# A minibinder for a bacterial TusA family sulfurtransferase

Let's begin with a cysteine. It sits in a loop of our target, a bacterial sulfurtransferase of the TusA family, whose members use a conserved cysteine to pass sulfur between proteins. We face this site with an 80-residue minibinder and alter it one change at a time, comparing each candidate with the running best. Every structure and effect you will hear about is computed, by predicting the complexes and comparing their interfaces, and nothing is measured.

The target: MDVKEDHLLDARGLKCPMPSVKTALALEQLESGGIVKVIIDDPVSRNDLPQWVKGNGHHVLGIEEKDDCVEVYVKKGGG

The starting binder: SEEFIEEFLSFLSEEDGEESKKRFKVKGVTIYAEKKGNYYIIYTEDGKVLASIPRDLDPDEAREAIALLIILAFRLARRR

Predicted starting complex, target first:
Amino acid sequence: MDVKEDHLLDARGLKCPMPSVKTALALEQLESGGIVKVIIDDPVSRNDLPQWVKGNGHHVLGIEEKDDCVEVYVKKGGG
Amino acid sequence: SEEFIEEFLSFLSEEDGEESKKRFKVKGVTIYAEKKGNYYIIYTEDGKVLASIPRDLDPDEAREAIALLIILAFRLARRR
Repeated sequence: MDVKEDHLLDARGLKCPMPSVKTALALEQLESGGIVKVIIDDPVSRNDLPQWVKGNGHHVLGIEEKDDCVEVYVKKGGG
Repeated sequence: SEEFIEEFLSFLSEEDGEESKKRFKVKGVTIYAEKKGNYYIIYTEDGKVLASIPRDLDPDEAREAIALLIILAFRLARRR
């Protein structure tokens, strides 16, 4: 993905709900339009995080599958 | 702050099943925890859902989640 994130959140090793909670905290520190790249390897969080992002008025810009993890690019909504 | 986390964790892990909803007040911010099936739904006074905590979440992970949720709730309250 050719998107430069404003913040990298490495959430590997964390299980639901930690990736979404930490993403929420990172987003609160950014202005609307700010981008967080979230790295997860928990199978449950692969579904939970995108759903949480959309349910909270933010945007999933893209998801990149890697060998041992998934990278989710989250854009902060207007709020 | 650590005392509030322990009280919150104690409710999530040891509370009787009859109390389905609990209100916590931390530094002037109100947070609710409500039992919904296999999860506790954590939300603010105005109904904004902060997270869903699995009822069987490991205590150390629950402690960290609660600490972060309190911080998040505090930041949201100050922004408004």

In the starting model, the binder's second helix runs from the target's K15 and P17, in the cysteine loop, along the target helix bearing M18, V21, L25 and E28.

## R78A

The model says R78A leaves the interface with the target intact. Binder position 78 is on the second helix, but neither arginine nor alanine makes a lasting contact there, so the lost charge seems to matter little. We stay with the starting design.

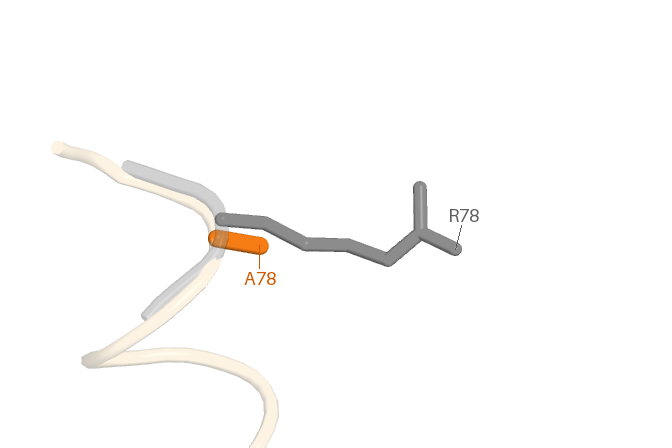
R78A, with no target residue near enough to draw; in these close-ups the old side chain is gray, the new one orange and target residues blue. Only one of the repeated predictions is pictured each time, with dashes for its possible hydrogen bonds; a bond that most other predictions lack is treated as absent in the text.

## A51F

Now we evaluate A51F, and this binder is predicted to bind more weakly than the running best. The alanine, on the binder's fourth strand, just grazes the target's V21. With phenylalanine, the model cannot place the binder reliably, which suggests there is no room for a ring. Alanine stays.

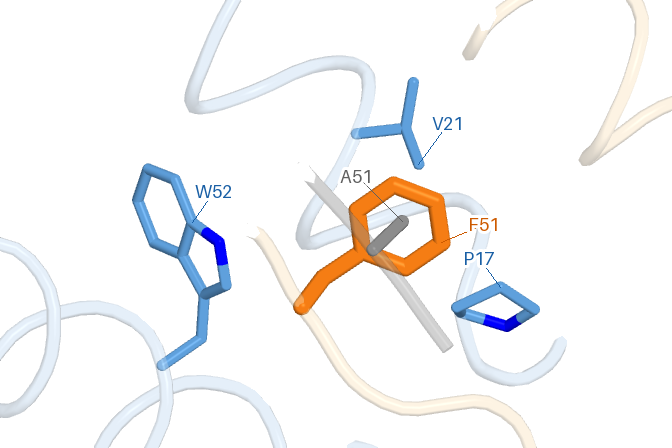
A51F, with the target's P17, V21 and W52.

## R79S

With R79S, the predicted association with the target seems to hold. Near the end of the second helix, R79 forms a salt bridge with the target's E28, but also lies close to the target's positively charged K76. Serine only brushes E28. Giving up an attraction and a repulsion together may come out even, and we keep arginine.

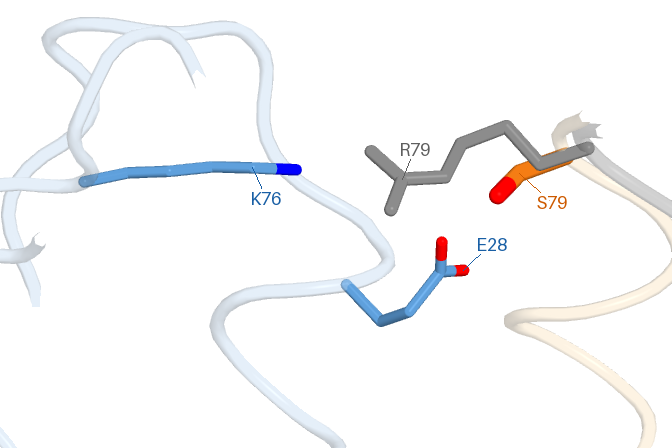
R79S, with the target's E28 and K76.

## L76Q

Following L76Q, the modelled complex shows unchanged binding. The binder's L76, on the second helix, rests against the target's E28, whereas glutamine hardly reaches it. A leucine against a charged side chain is probably a modest contact to begin with. The running best stands.

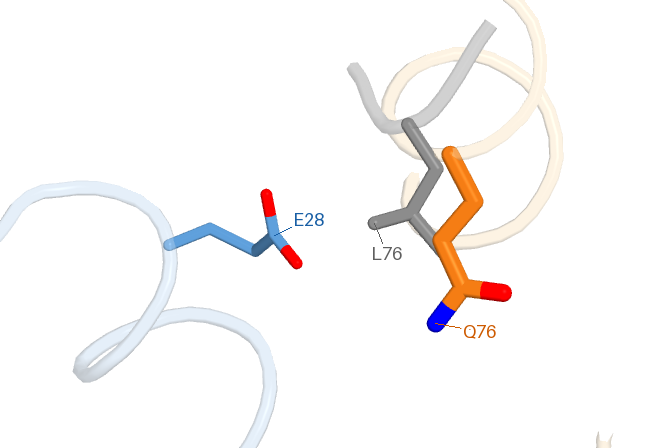
L76Q, with the target's E28.

## E61T

The model says E61T strengthens the interface. Early in the binder's second helix, E61 forms a salt bridge with the target's K15. Threonine gives that up and makes only slight contact with the target's M18.

These contacts don't explain the gain. Exposed salt bridges are often worth little, because water competes for both charges, and perhaps a small, neutral residue sits more easily beside the methionine. We carry T61 forward.

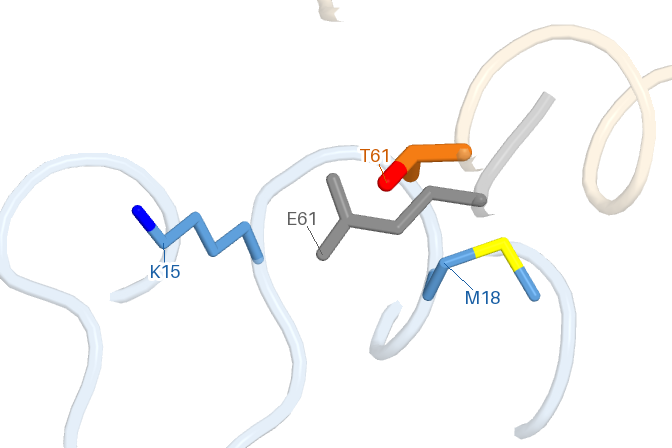
E61T, with the target's K15 and M18.

## A51G

Next comes A51G, and the prediction is weaker binding than the running best. The binder's A51 now lightly touches the target's P17, V21 and W52, while glycine keeps only a trace of contact with W52.

Look at the neighbours. The binder's V49 loses its backbone hydrogen bonds to the target's W52 and N56, and the binder's L50 loses its own to W52. New packing, by binder P54 and L57 against target P17 and by binder L72 against target E28, does not make up the difference. Flexible glycine plausibly lets the strand slip, so we keep alanine.

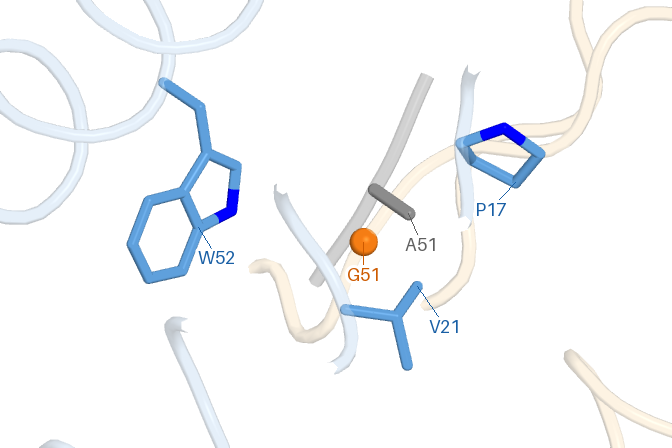
A51G, with the target's P17, V21 and W52.

## A51Y

With A51Y, the predicted association deteriorates sharply. In place of alanine's light contacts with the target's P17, V21 and W52, we get a complex with no trustworthy arrangement at all. Taking phenylalanine, glycine and tyrosine together, I infer a shallow space that suits a methyl group and cannot take a ring. A51 remains.

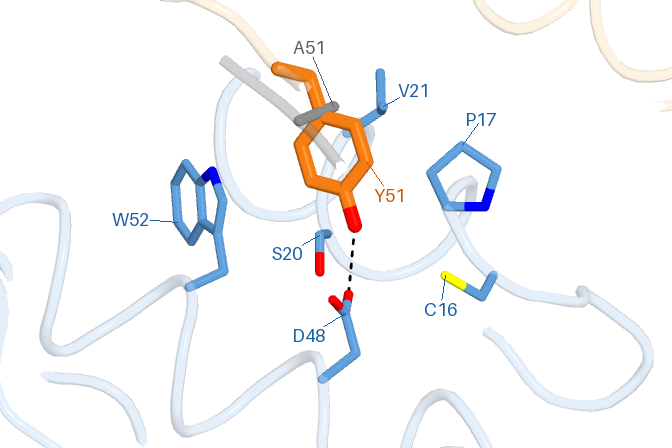
A51Y, with the target's C16, P17, S20, V21, D48 and W52.

## S52R

Following S52R, the modelled complex shows improved binding. This is the binder's position 52, on the fourth strand, and is distinct from the target's W52. Serine only skims the target's C16, P17 and D48. Arginine reaches out to form a hydrogen bond with the target's Q51, and its positive charge should suit the neighbourhood of the acidic D48. The gain comes even though the binder's V49 loses its backbone hydrogen bond to the target's W52. R52 joins T61 in the running best.

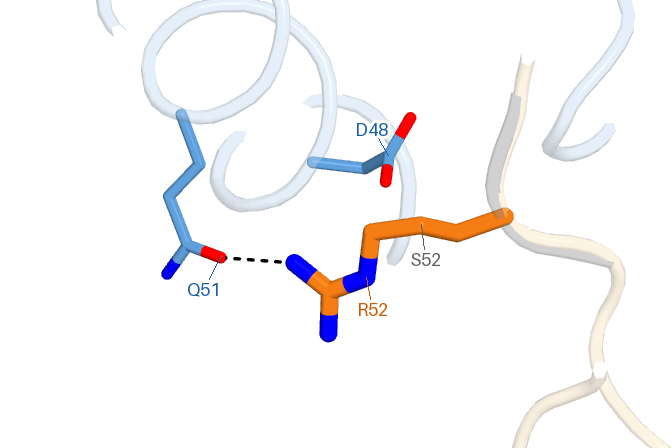
S52R, with the target's D48 and Q51.

## F4D

The model says F4D weakens the interface. Binder position 4 lies in the first helix, and neither residue has any persistent contact with the target. Far along the chain, though, the binder's R79 loses a hydrogen bond to the backbone of the target's E28. The effect looks indirect: phenylalanine may help hold the binder's fold together in a way that charged aspartate cannot. We keep F4.

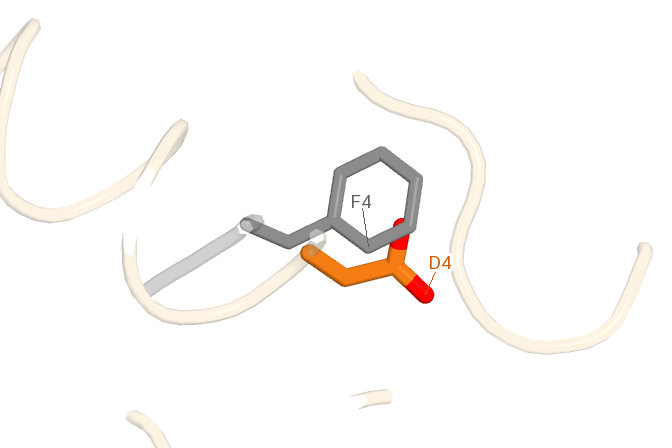
F4D, with no target residue near enough to draw.

## R52Q

We evaluate R52Q, and this binder is expected to bind more weakly than the running best. The hydrogen bond to the target's Q51 disappears, leaving faint contacts with the target's C16, P17 and D48, much as serine had. The binder's R79 again loses its bond to the backbone of target E28. Glutamine can donate hydrogen bonds, but it is shorter and uncharged, and polarity alone appears insufficient. Arginine stays.

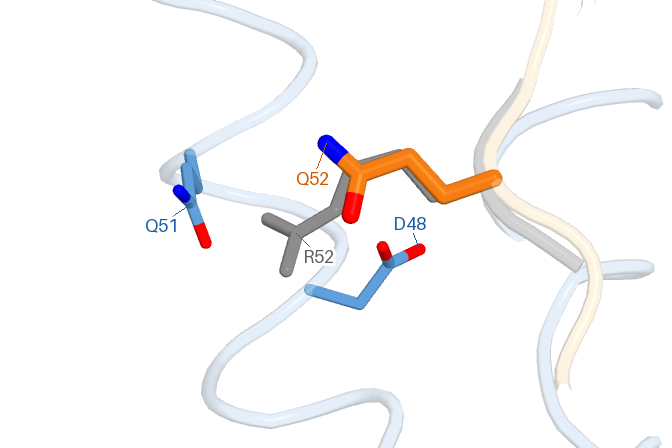
R52Q, with the target's D48 and Q51.

## L69I

With L69I, the predicted association seems to improve. In the middle of the binder's second helix, leucine and isoleucine both lie against the target's V21, a hydrophobic partner for either. The visible difference is elsewhere: the binder's V49 regains its backbone hydrogen bond to the target's W52. Isoleucine branches closer to the backbone, and that shape may let helix and strand settle better on the target. We carry I69 forward with T61 and R52.

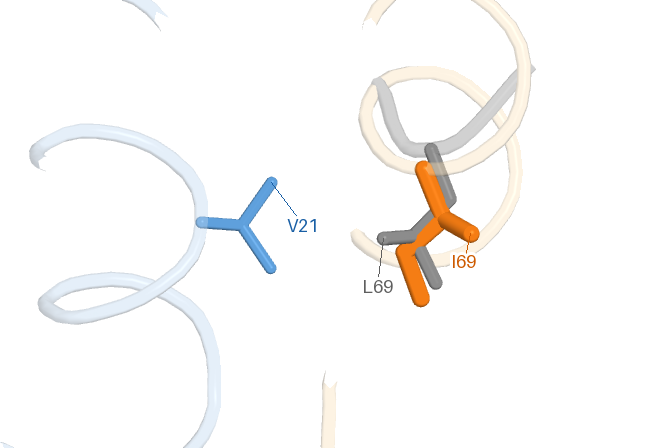
L69I, with the target's V21.

## E15P

Following E15P, the modelled complex shows unchanged binding. Binder position 15 is in a loop, and neither glutamate nor proline engages the target. Loops can often accommodate proline's rigid backbone, and this one seems to. The running best is unaltered.

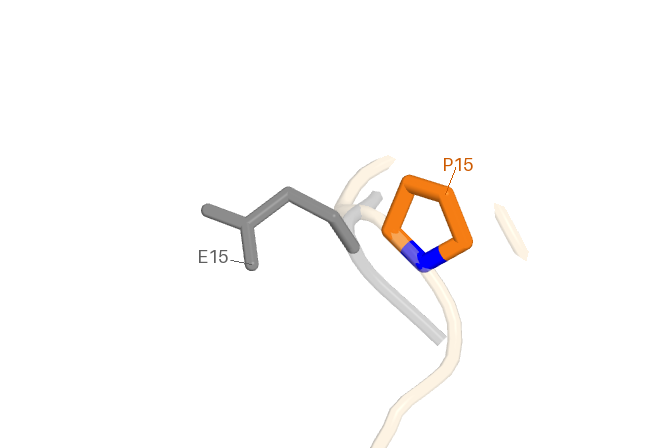
E15P, with no target residue near enough to draw.

## L76M

The model says L76M leaves the interface intact. Methionine is hydrophobic like leucine, but unbranched and more flexible, and it makes only glancing contact with the target's E28. As with glutamine, loosening this contact has no apparent cost. We keep leucine.

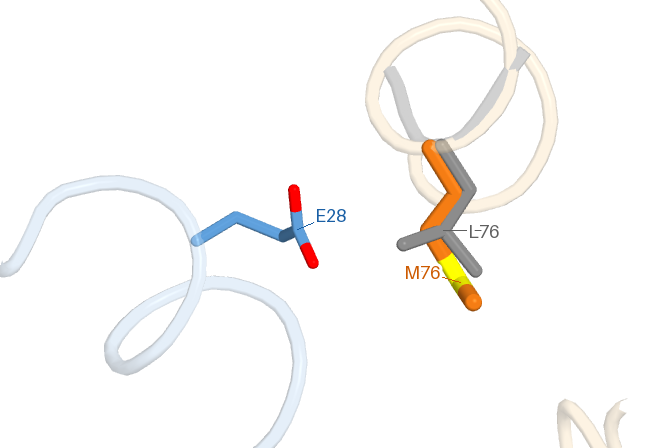
L76M, with the target's E28.

## R52Y

Turning to R52Y, we find a binder predicted to bind more weakly than the running best. By now the binder's R52 is richly connected. It forms a salt bridge with the target's D48 and a hydrogen bond to that residue's backbone, and it both hydrogen bonds to and lies along the target's Q51. Tyrosine trades all this for packing against the target's W52. An aromatic contact seems a poor substitute for that polar network, and R52 remains.

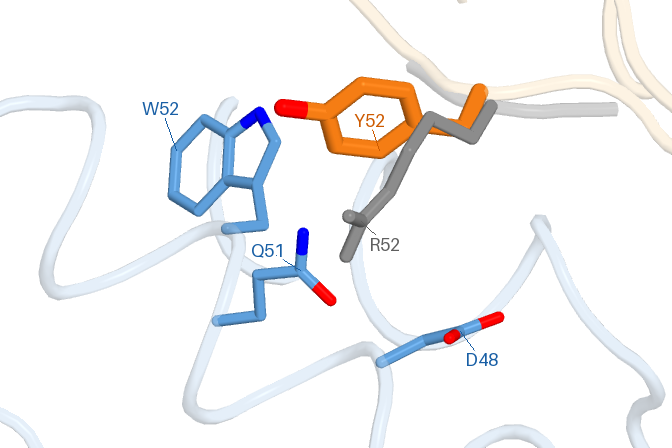
R52Y, with the target's D48, Q51 and W52.

## L50F

With L50F, the predicted association deteriorates greatly. Binder position 50, on the fourth strand, keeps its backbone hydrogen bond to the target's W52. Elsewhere, binder R52 no longer lies along target Q51, and binder L72 replaces L76 in packing against target E28.

Those shifts hardly account for so large a drop. The bigger ring may disturb the binder's own packing, and with it the spacing of strand and helix. We keep leucine.

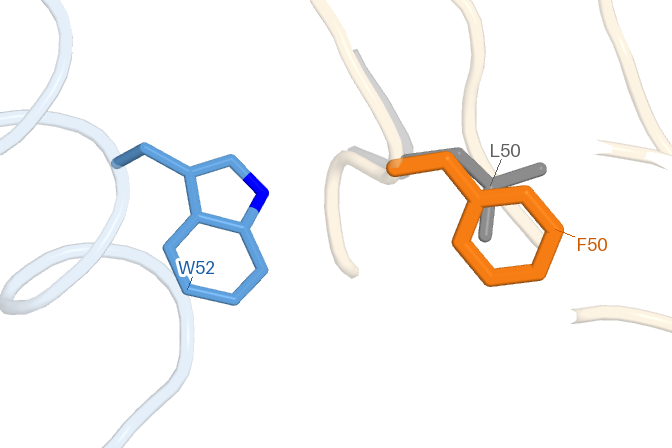
L50F, with the target's W52.

## R52K

Following R52K, the modelled complex shows impaired binding. Lysine preserves the positive charge, yet the salt bridge and hydrogen bonds to the target's D48 and Q51 are gone. It merely brushes those residues and the target's C16 and P17. So charge alone does not seem to be enough. Arginine's flat guanidinium group donates hydrogen bonds in several directions, which probably lets it span D48 and Q51 as serine, glutamine, tyrosine and lysine do not. It stays.

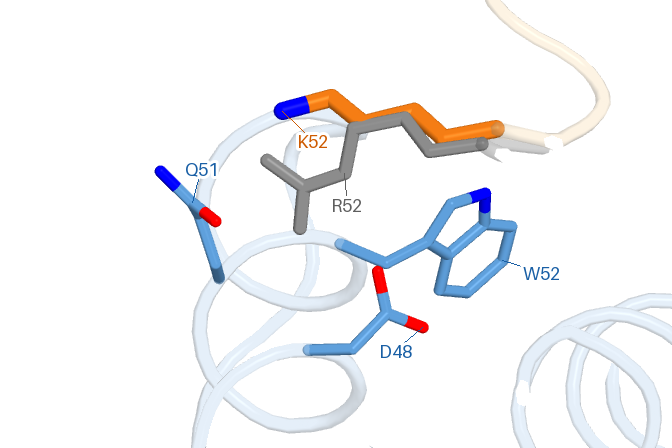
R52K, with the target's D48, Q51 and W52.

## L68R

The model says L68R weakens the interface. From the second helix, the binder's L68 nestles among the target's M18, V21, K22 and L25. Arginine keeps only the M18 contact and brings its positive charge close to K22. Lost hydrophobic packing and charge repulsion probably both contribute, and we retain L68.

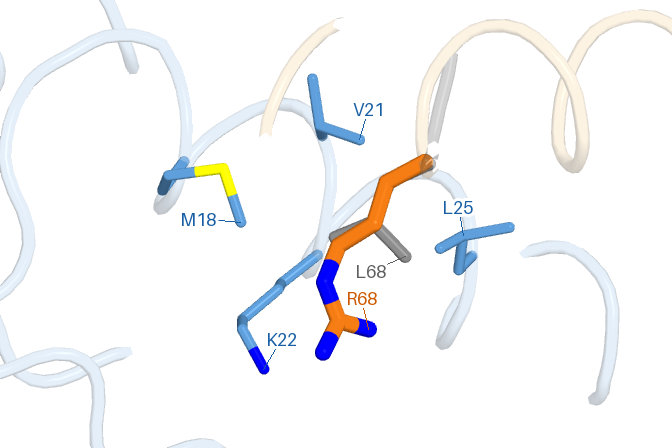
L68R, with the target's M18, V21, K22 and L25.

## L76I

We evaluate L76I, and this binder is predicted to bind as strongly as the running best. Isoleucine makes only light contact with the target's E28, where leucine sits against it. Like glutamine and methionine, it makes little difference, so this position appears tolerant. Leucine stays.

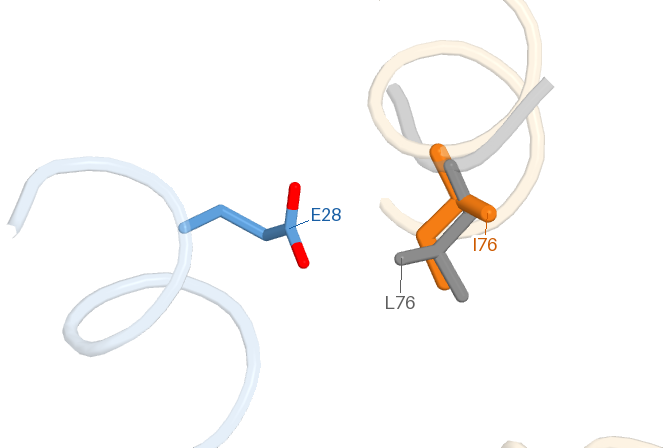
L76I, with the target's E28.

## The final design

The best design overall carries E61T, S52R and L69I. Its modelled interface is confident, and it is predicted to bind far better than the starting design.

The final binder: SEEFIEEFLSFLSEEDGEESKKRFKVKGVTIYAEKKGNYYIIYTEDGKVLARIPRDLDPDTAREAIALIIILAFRLARRR

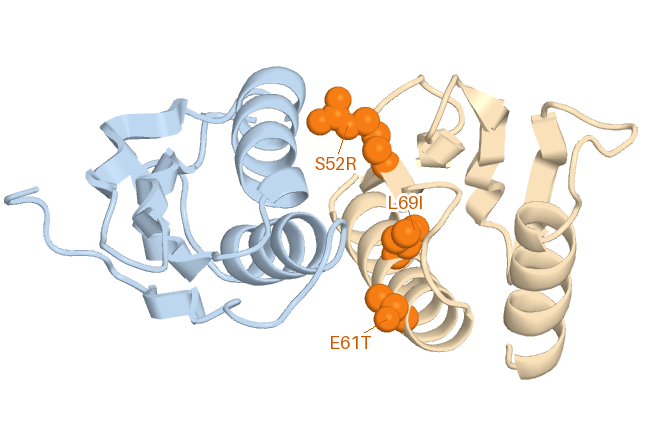
The whole final complex, with the target pale blue, the binder pale orange and the side chains that differ from the start as orange spheres.

## What this target wants from a binder

First, the predictions favor a helix with a hydrophobic face against the target's P17, M18, V21, A24 and L25. The binder's A65, L68, I69 and L72 supply it, flanked by E64 and R75, though of these only 68 and 69 are varied here. Leucine is preferred to arginine at 68, beside the target's K22, and isoleucine to leucine at 69. At 61, threonine is favored over glutamate despite the lost salt bridge.

Second, they favor a closely seated strand. The backbones of binder V49 and L50 hydrogen bond to the target's W52, with V49 also reaching the target's N56, and binder P54 rests against the target's C16. The side chains preferred along this strand are leucine at 50, a small alanine at 51, and arginine at 52 to engage the target's D48 and Q51.

Binder positions 76 and 79, near the target's E28, tolerate the changes tried, as do 15 and 78, which make no lasting contact. What the predictions advise against is a ring or glycine at 51, phenylalanine at 50, giving up arginine at 52, a positive charge at 68, and aspartate in place of F4, which seems to support the interface from a distance.